Client: My target is a DUF1653 domain-containing protein from Betaproteobacteria: MSKLETPTMPKMADADDGLFKPGSKLRHIKTGGFYKVVLLANVEANLEPAYVYESLQSHDFWIRPKAEMEDGRFELVNA

The starting nanobody is: QVQLQESGGGLVQPGGSLRLSCAASGFMPNLLGESWVRQAPGEGREWVSYISKDGSYIYYADSVKGRFTIARDNVKNTLYLLMDSLKSDDTAVYYCARLHILDPGSSVLKVKVVWGQGTQVTVSS

This is the structural model for those sequences.
Amino acid sequence: MSKLETPTMPKMADADDGLFKPGSKLRHIKTGGFYKVVLLANVEANLEPAYVYESLQSHDFWIRPKAEMEDGRFELVNA
Amino acid sequence: QVQLQESGGGLVQPGGSLRLSCAASGFMPNLLGESWVRQAPGEGREWVSYISKDGSYIYYADSVKGRFTIARDNVKNTLYLLMDSLKSDDTAVYYCARLHILDPGSSVLKVKVVWGQGTQVTVSS
């Protein structure tokens, strides 16, 4: 019988733990590039939280540690 | 290469329930996790839920918390979205997506998102 992976794990993602909420638009202050936050997640092996985000110009997806994402290089953009 | 195919969408009245399925075939290395993403007419994409590869981390959008459940069957290689207490605002095309790290040895971590074809969910009285 296949086992559904319903988590009994000790930690659920909490989007409220991050400075930038999923769906937020960001501008990289130095380059002027625009990005959209996808989600904030713990990477399995690292335990370090990281943002997954999308460039609105290239539509490439990237992952970056939370501390680095929140160090002031990005600003929220009004929709 | 991995291919994703959604099913289980349909027309349902407010307060109803649906179970979406996403069957995966093929292989791609360095899976980060799997997700459901929806797009309503005239709207951008909203990442609804995500589950990490090992299942230790789950995310739900605020708009669906307490109503939707993500689950995965690793034997059948199938991702599910169990949707309860459906509202008209849940009307959208629902896509499953897999997130893969393209070059884990690099100092730059790019993520490849593999998309399914989508399944329509319509909540209408």

Numbering each chain sequentially, how does it sit?

Consultant: The binder's CDR3 pairs backbone to backbone with the target's strand at F61 and I63. Its CDR2 tyrosines rest against the target, notably around L39 to N42, and its D54 lies by target E44. All structures and outcomes here are computed, so real binding may differ.

Client: What is the expected effect of L to Y at position 99?

Consultant: Much weaker predicted binding. In CDR3, L99 rests against target V52, and the mutant cannot be placed reliably. Tyrosine is probably too bulky there.

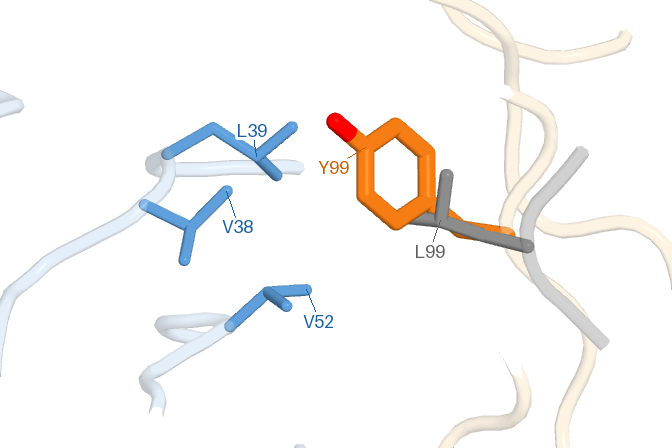
L to Y at position 99, old side chain gray and new orange, with target V38, L39 and V52 in blue. These views use one predicted model apiece and draw its polar contacts as dashes; the text counts only contacts that most of the models share.

Client: Would K to Q at position 110 make a stronger or weaker candidate?

Consultant: Neither; it is predicted to be equivalent. Glutamine loses the salt bridge to target D60 but still lies against W62, so the charge seems dispensable. Ties are not carried forward.

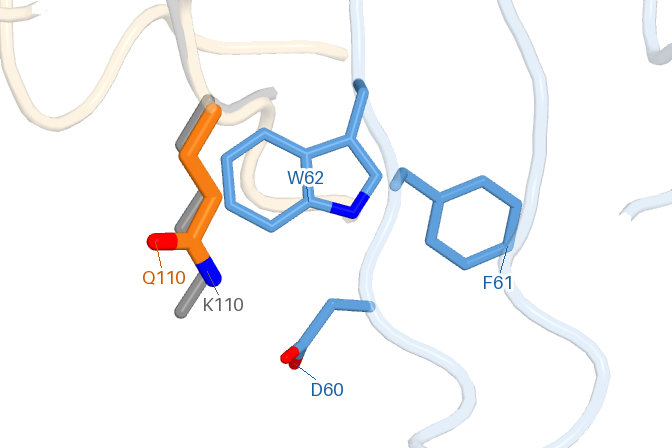
K to Q at position 110, with target D60, F61 and W62.

Client: Does I to T at position 51 weaken binding?

Consultant: No, predicted binding is about unchanged. Neither residue at this CDR2 position keeps contact with the target.

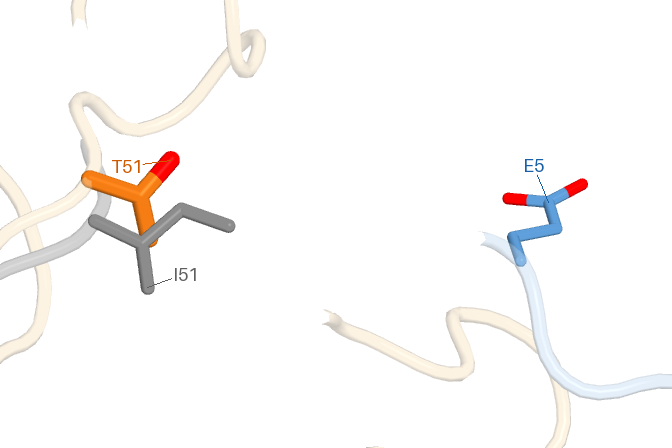
I to T at position 51, with target E5.

Client: What should I expect from L to I at position 99 with K to N at position 110?

Consultant: Greatly diminished binding is expected. The original residues meet target V52, D60 and W62, whereas the mutant has no dependable arrangement. Either replacement could be responsible.

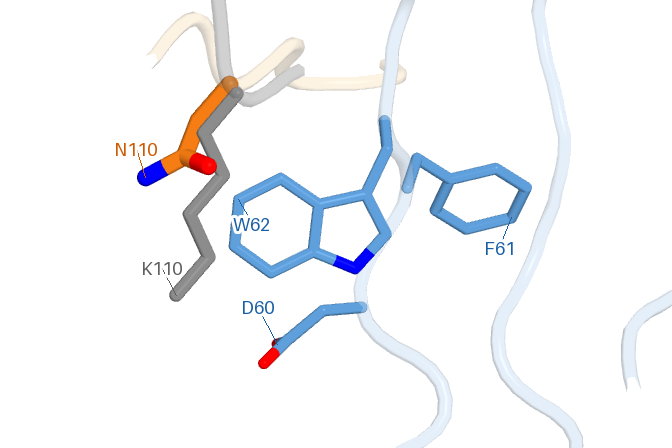
K to N at position 110, with target D60, F61 and W62.

Client: Is Y to R at position 57 with V to Y at position 113 stronger or weaker?

Consultant: Far weaker, by prediction, with no trustworthy placement. Binder Y57 normally sits against target A13, A41 and N42, and binder V113 against F61. Losing one ring or crowding in another might explain it.

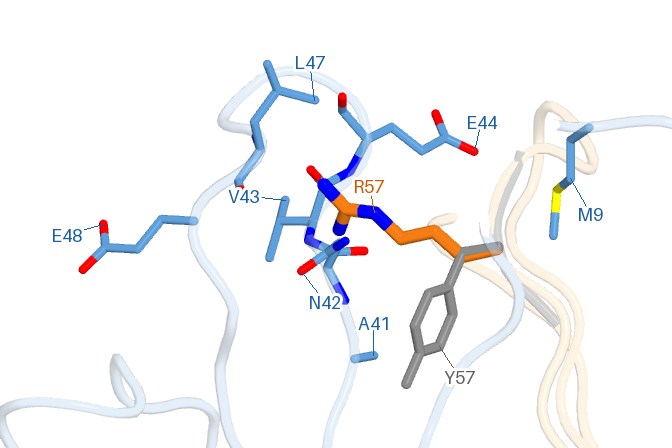
Y to R at position 57, overlaid on the earlier pose, with target residues including A41, N42 and E44.

Client: Does Y to A at position 57 weaken binding?

Consultant: Yes, it is predicted to. Tyrosine covers that target patch and hydrogen bonds to the L40 backbone, while alanine only grazes N42, apparently too short to substitute.

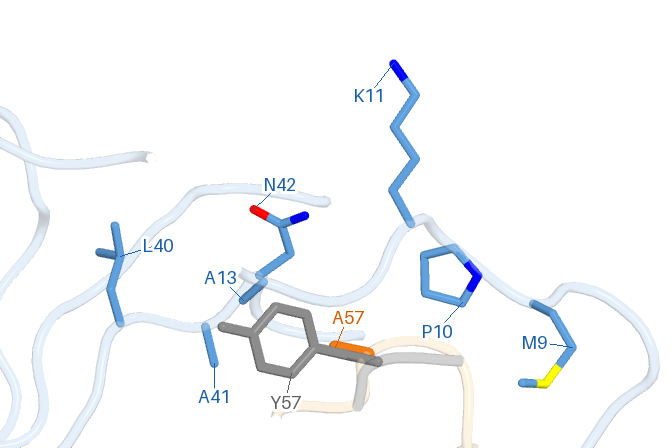
Y to A at position 57, with target residues including A13, L40, A41 and N42.

Client: What is the effect of K to I at position 110?

Consultant: A steep fall in predicted binding. Lysine's contacts with target D60 and W62 give way to an uncertain placement. Since glutamine is tolerated, this spot may want a flexible chain with a polar tip.

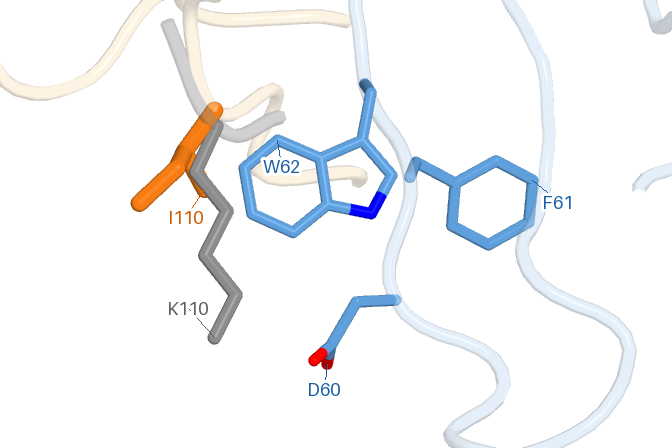
K to I at position 110, with target D60, F61 and W62.

Client: Would L to F at position 32 be stronger or weaker?

Consultant: Much weaker, as modelled. This CDR1 leucine nestles against target I63, and the mutant finds no convincing fit, suggesting little room for a ring.

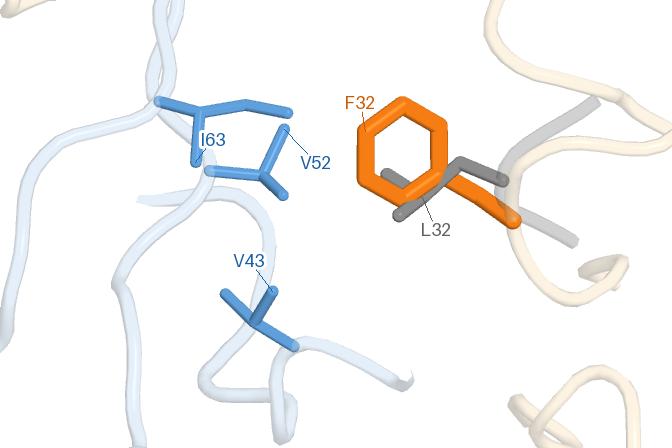
L to F at position 32, with target V43, V52 and I63.

Client: Does D to S at position 54 weaken binding?

Consultant: No, predicted binding is stronger, making this the best design so far. Aspartate puts a negative charge beside target E44. Serine keeps the backbone hydrogen bond and adds another to E44, as does binder S52. Relief of repulsion probably helps.

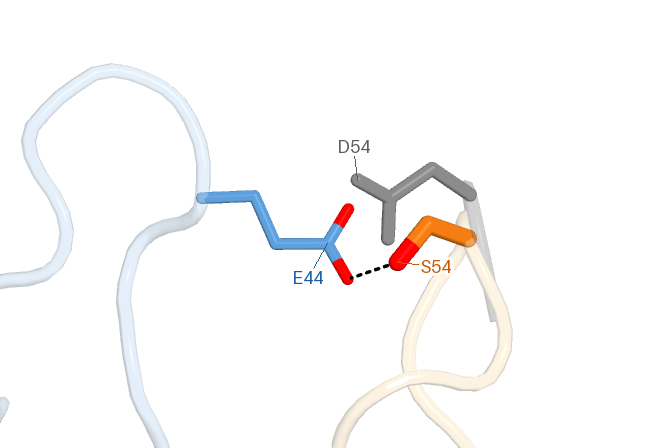
D to S at position 54, with target E44.

Client: On that design, what about S to I at position 107 with V to Y at position 113?

Consultant: Expect sharply diminished binding. Binder S107 skims target I63 to P65 and E68, and binder V113 touches F61; the mutant's placement is unreliable. Both mutants with Y113 fare badly, but neither isolates it.

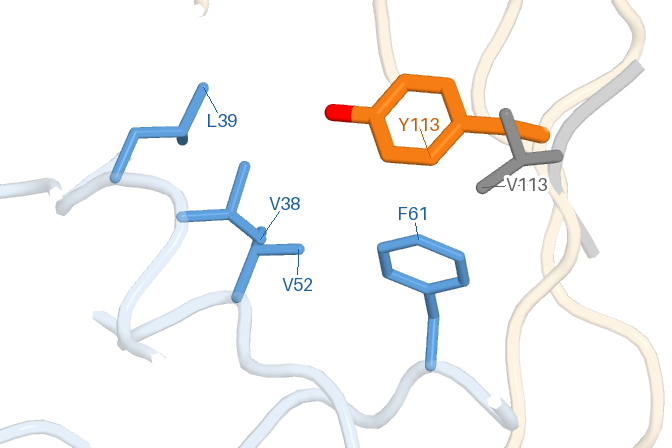
V to Y at position 113, with target V38, L39, V52 and F61.

Client: Would S to R at position 54 be stronger or weaker?

Consultant: Stronger, by prediction, and it becomes the best design so far. Where serine offers only hydrogen bonds, arginine also lies along target E44 and forms a salt bridge with it. Binder G55 and S56 gain backbone hydrogen bonds to E44 too.

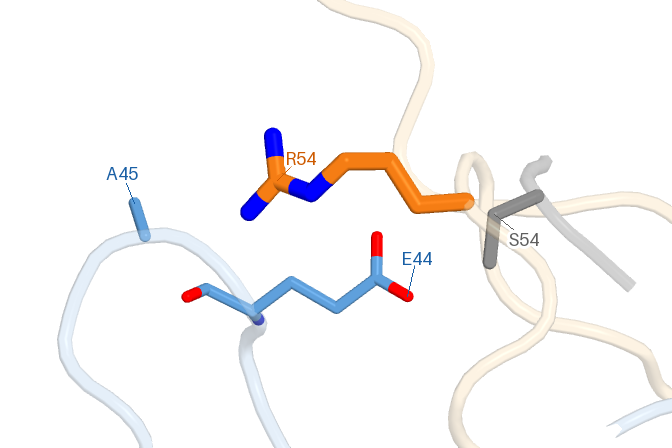
S to R at position 54, with target E44 and A45.

Client: Does K to R at position 53 with R to S at position 54 weaken binding?

Consultant: Yes, computed binding is weaker. Binder R53 forms a salt bridge with target E44, which lysine hardly reaches, but position 54 loses its own. The binder's G55 and S56 bonds also go, as does Y57's contact with target N42. The relocated bridge apparently cannot compensate.

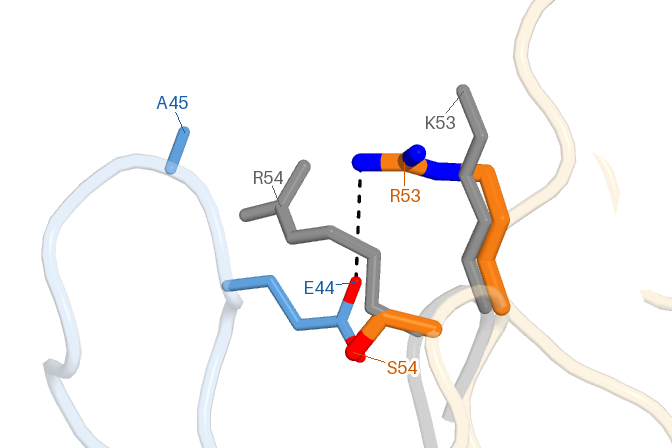
K to R at position 53 and R to S at position 54, with target E44 and A45.

Client: What is the expected effect of K to L at position 110?

Consultant: Greatly reduced predicted binding. Leucine still touches target D60 and W62, but the salt bridge goes, along with binder G55's bond to E44. Glutamine also lacks that bridge, so a greasy group beside D60 is the likelier problem.

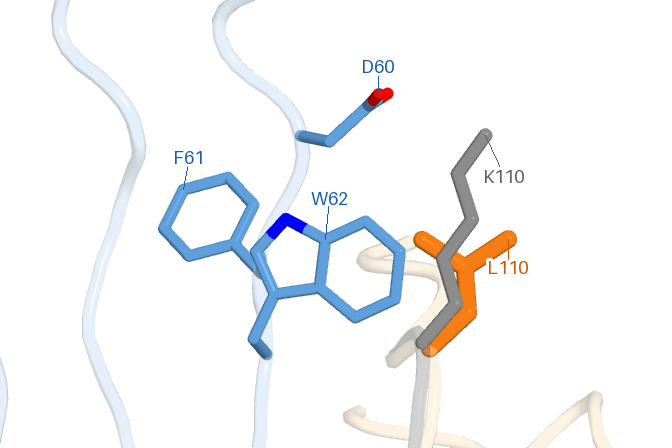
K to L at position 110, with target D60, F61 and W62.

Client: Is D to G at position 103 with S to G at position 106 stronger or weaker?

Consultant: Stronger, as modelled, and both carry into the best design so far. Neither CDR3 position holds the target, before or after. However, binder S107 now rests on target P65 and hydrogen bonds to E68, while binder L109 loses its packing against I63. Glycine may let the loop settle differently, though neither replacement can be credited alone.

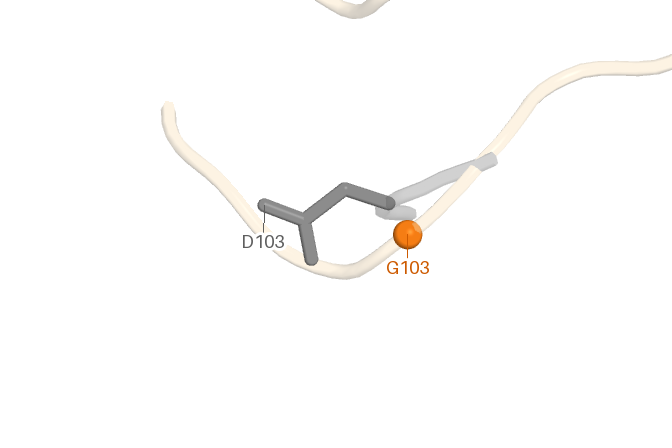
D to G at position 103, with no target residue near enough to draw.

Client: Does L to N at position 109 weaken binding?

Consultant: No, predicted binding is much the same. Both residues bond to target I63 backbone to backbone, which needs no particular side chain.

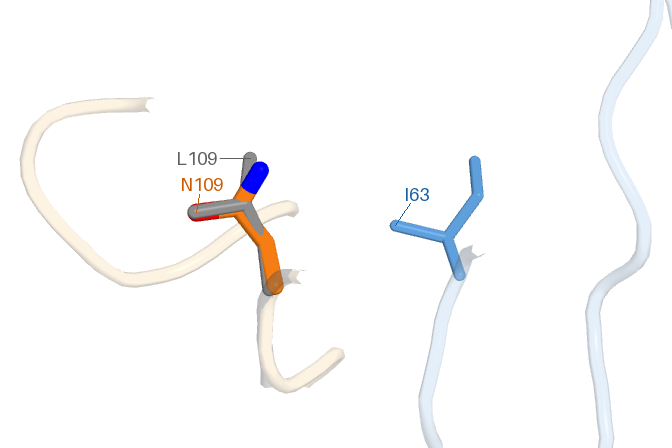
L to N at position 109, with target I63.

Client: What should V to S at position 108 with V to T at position 111 do?

Consultant: They are expected to diminish binding greatly. Binder S108 keeps valine's contact with target R64 and adds a hydrogen bond to Y53. Binder T111 adds one to target F61's backbone but loses W62. Nearby, binder S107 trades target P65 and E68 for R64. The new bonds may not repay the cost of burying polar groups, but the replacements' effects cannot be separated.

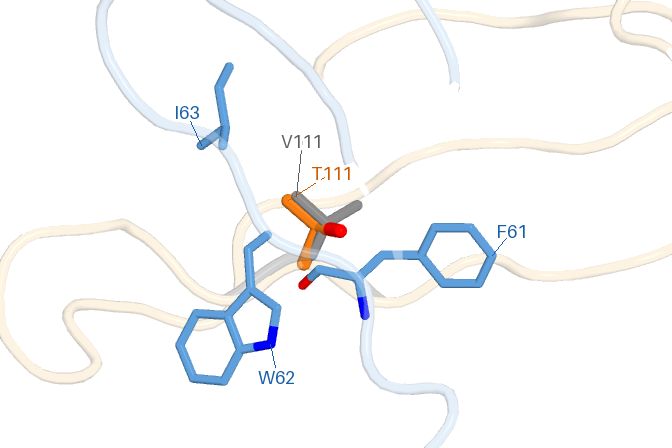
V to T at position 111, with target F61, W62 and I63.

Client: Would S to G at position 56 be stronger or weaker?

Consultant: Neither; it computes as equivalent. Glycine keeps the backbone bond to target E44, losing serine's other bond there and its backbone pairing with K11. The contacts don't explain why that costs so little.

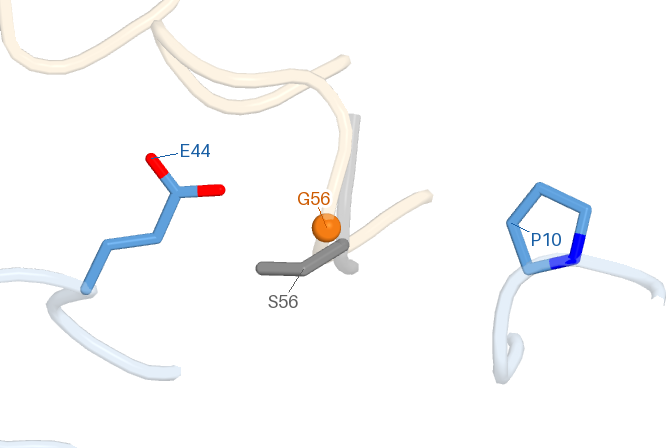
S to G at position 56, with target P10 and E44.

Client: Does L to S at position 109 weaken binding?

Consultant: No, expected binding is about unchanged. As with asparagine, the backbone bond to target I63 survives.

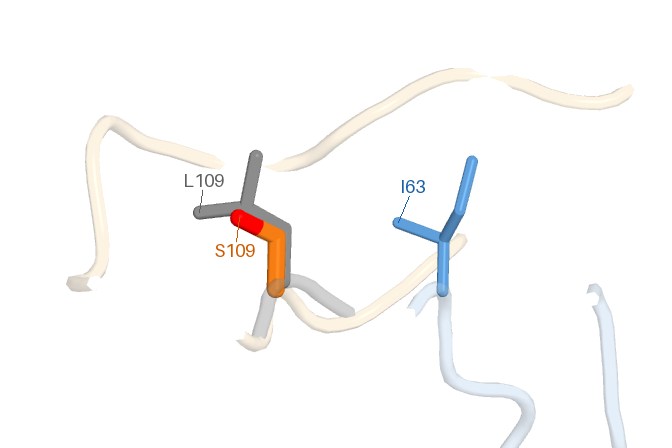
L to S at position 109, with target I63.

Client: Which design ranks highest overall?

Consultant: The one with D to R at position 54, D to G at position 103 and S to G at position 106. It ranks far above the start, with a confidently predicted interface: QVQLQESGGGLVQPGGSLRLSCAASGFMPNLLGESWVRQAPGEGREWVSYISKRGSYIYYADSVKGRFTIARDNVKNTLYLLMDSLKSDDTAVYYCARLHILGPGGSVLKVKVVWGQGTQVTVSS

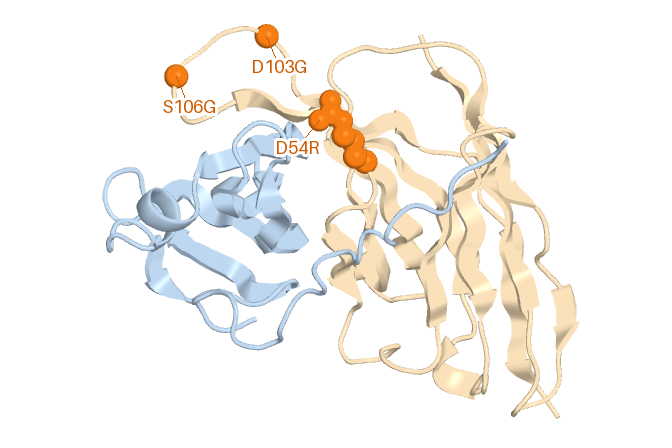
The whole complex, target pale blue and binder pale orange, with side chains that differ from the start as orange spheres.

Client: So what does this target want?

Consultant: The predictions favor surrounding target E44 with hydrogen bond donors from CDR2. At binder position 54, arginine beats serine, which beats aspartate, although the salt bridge is absent from the top design's model. Nearby they favor tyrosine at 57, with binder W47, Y50 and Y59 supplying further aromatic contacts.

In CDR3, they favor backbone pairing through positions 109 and 111, glycines together at 103 and 106, and a long polar residue, lysine or glutamine, at 110. The side chain at 109 can vary in the top design. They also favor keeping the binder's compact hydrophobic residues: L32, L99 and, less certainly, V108, V111 and V113. They argue against rings at 32 and 99, hydrophobic residues at 110, and making 108 and 111 polar together.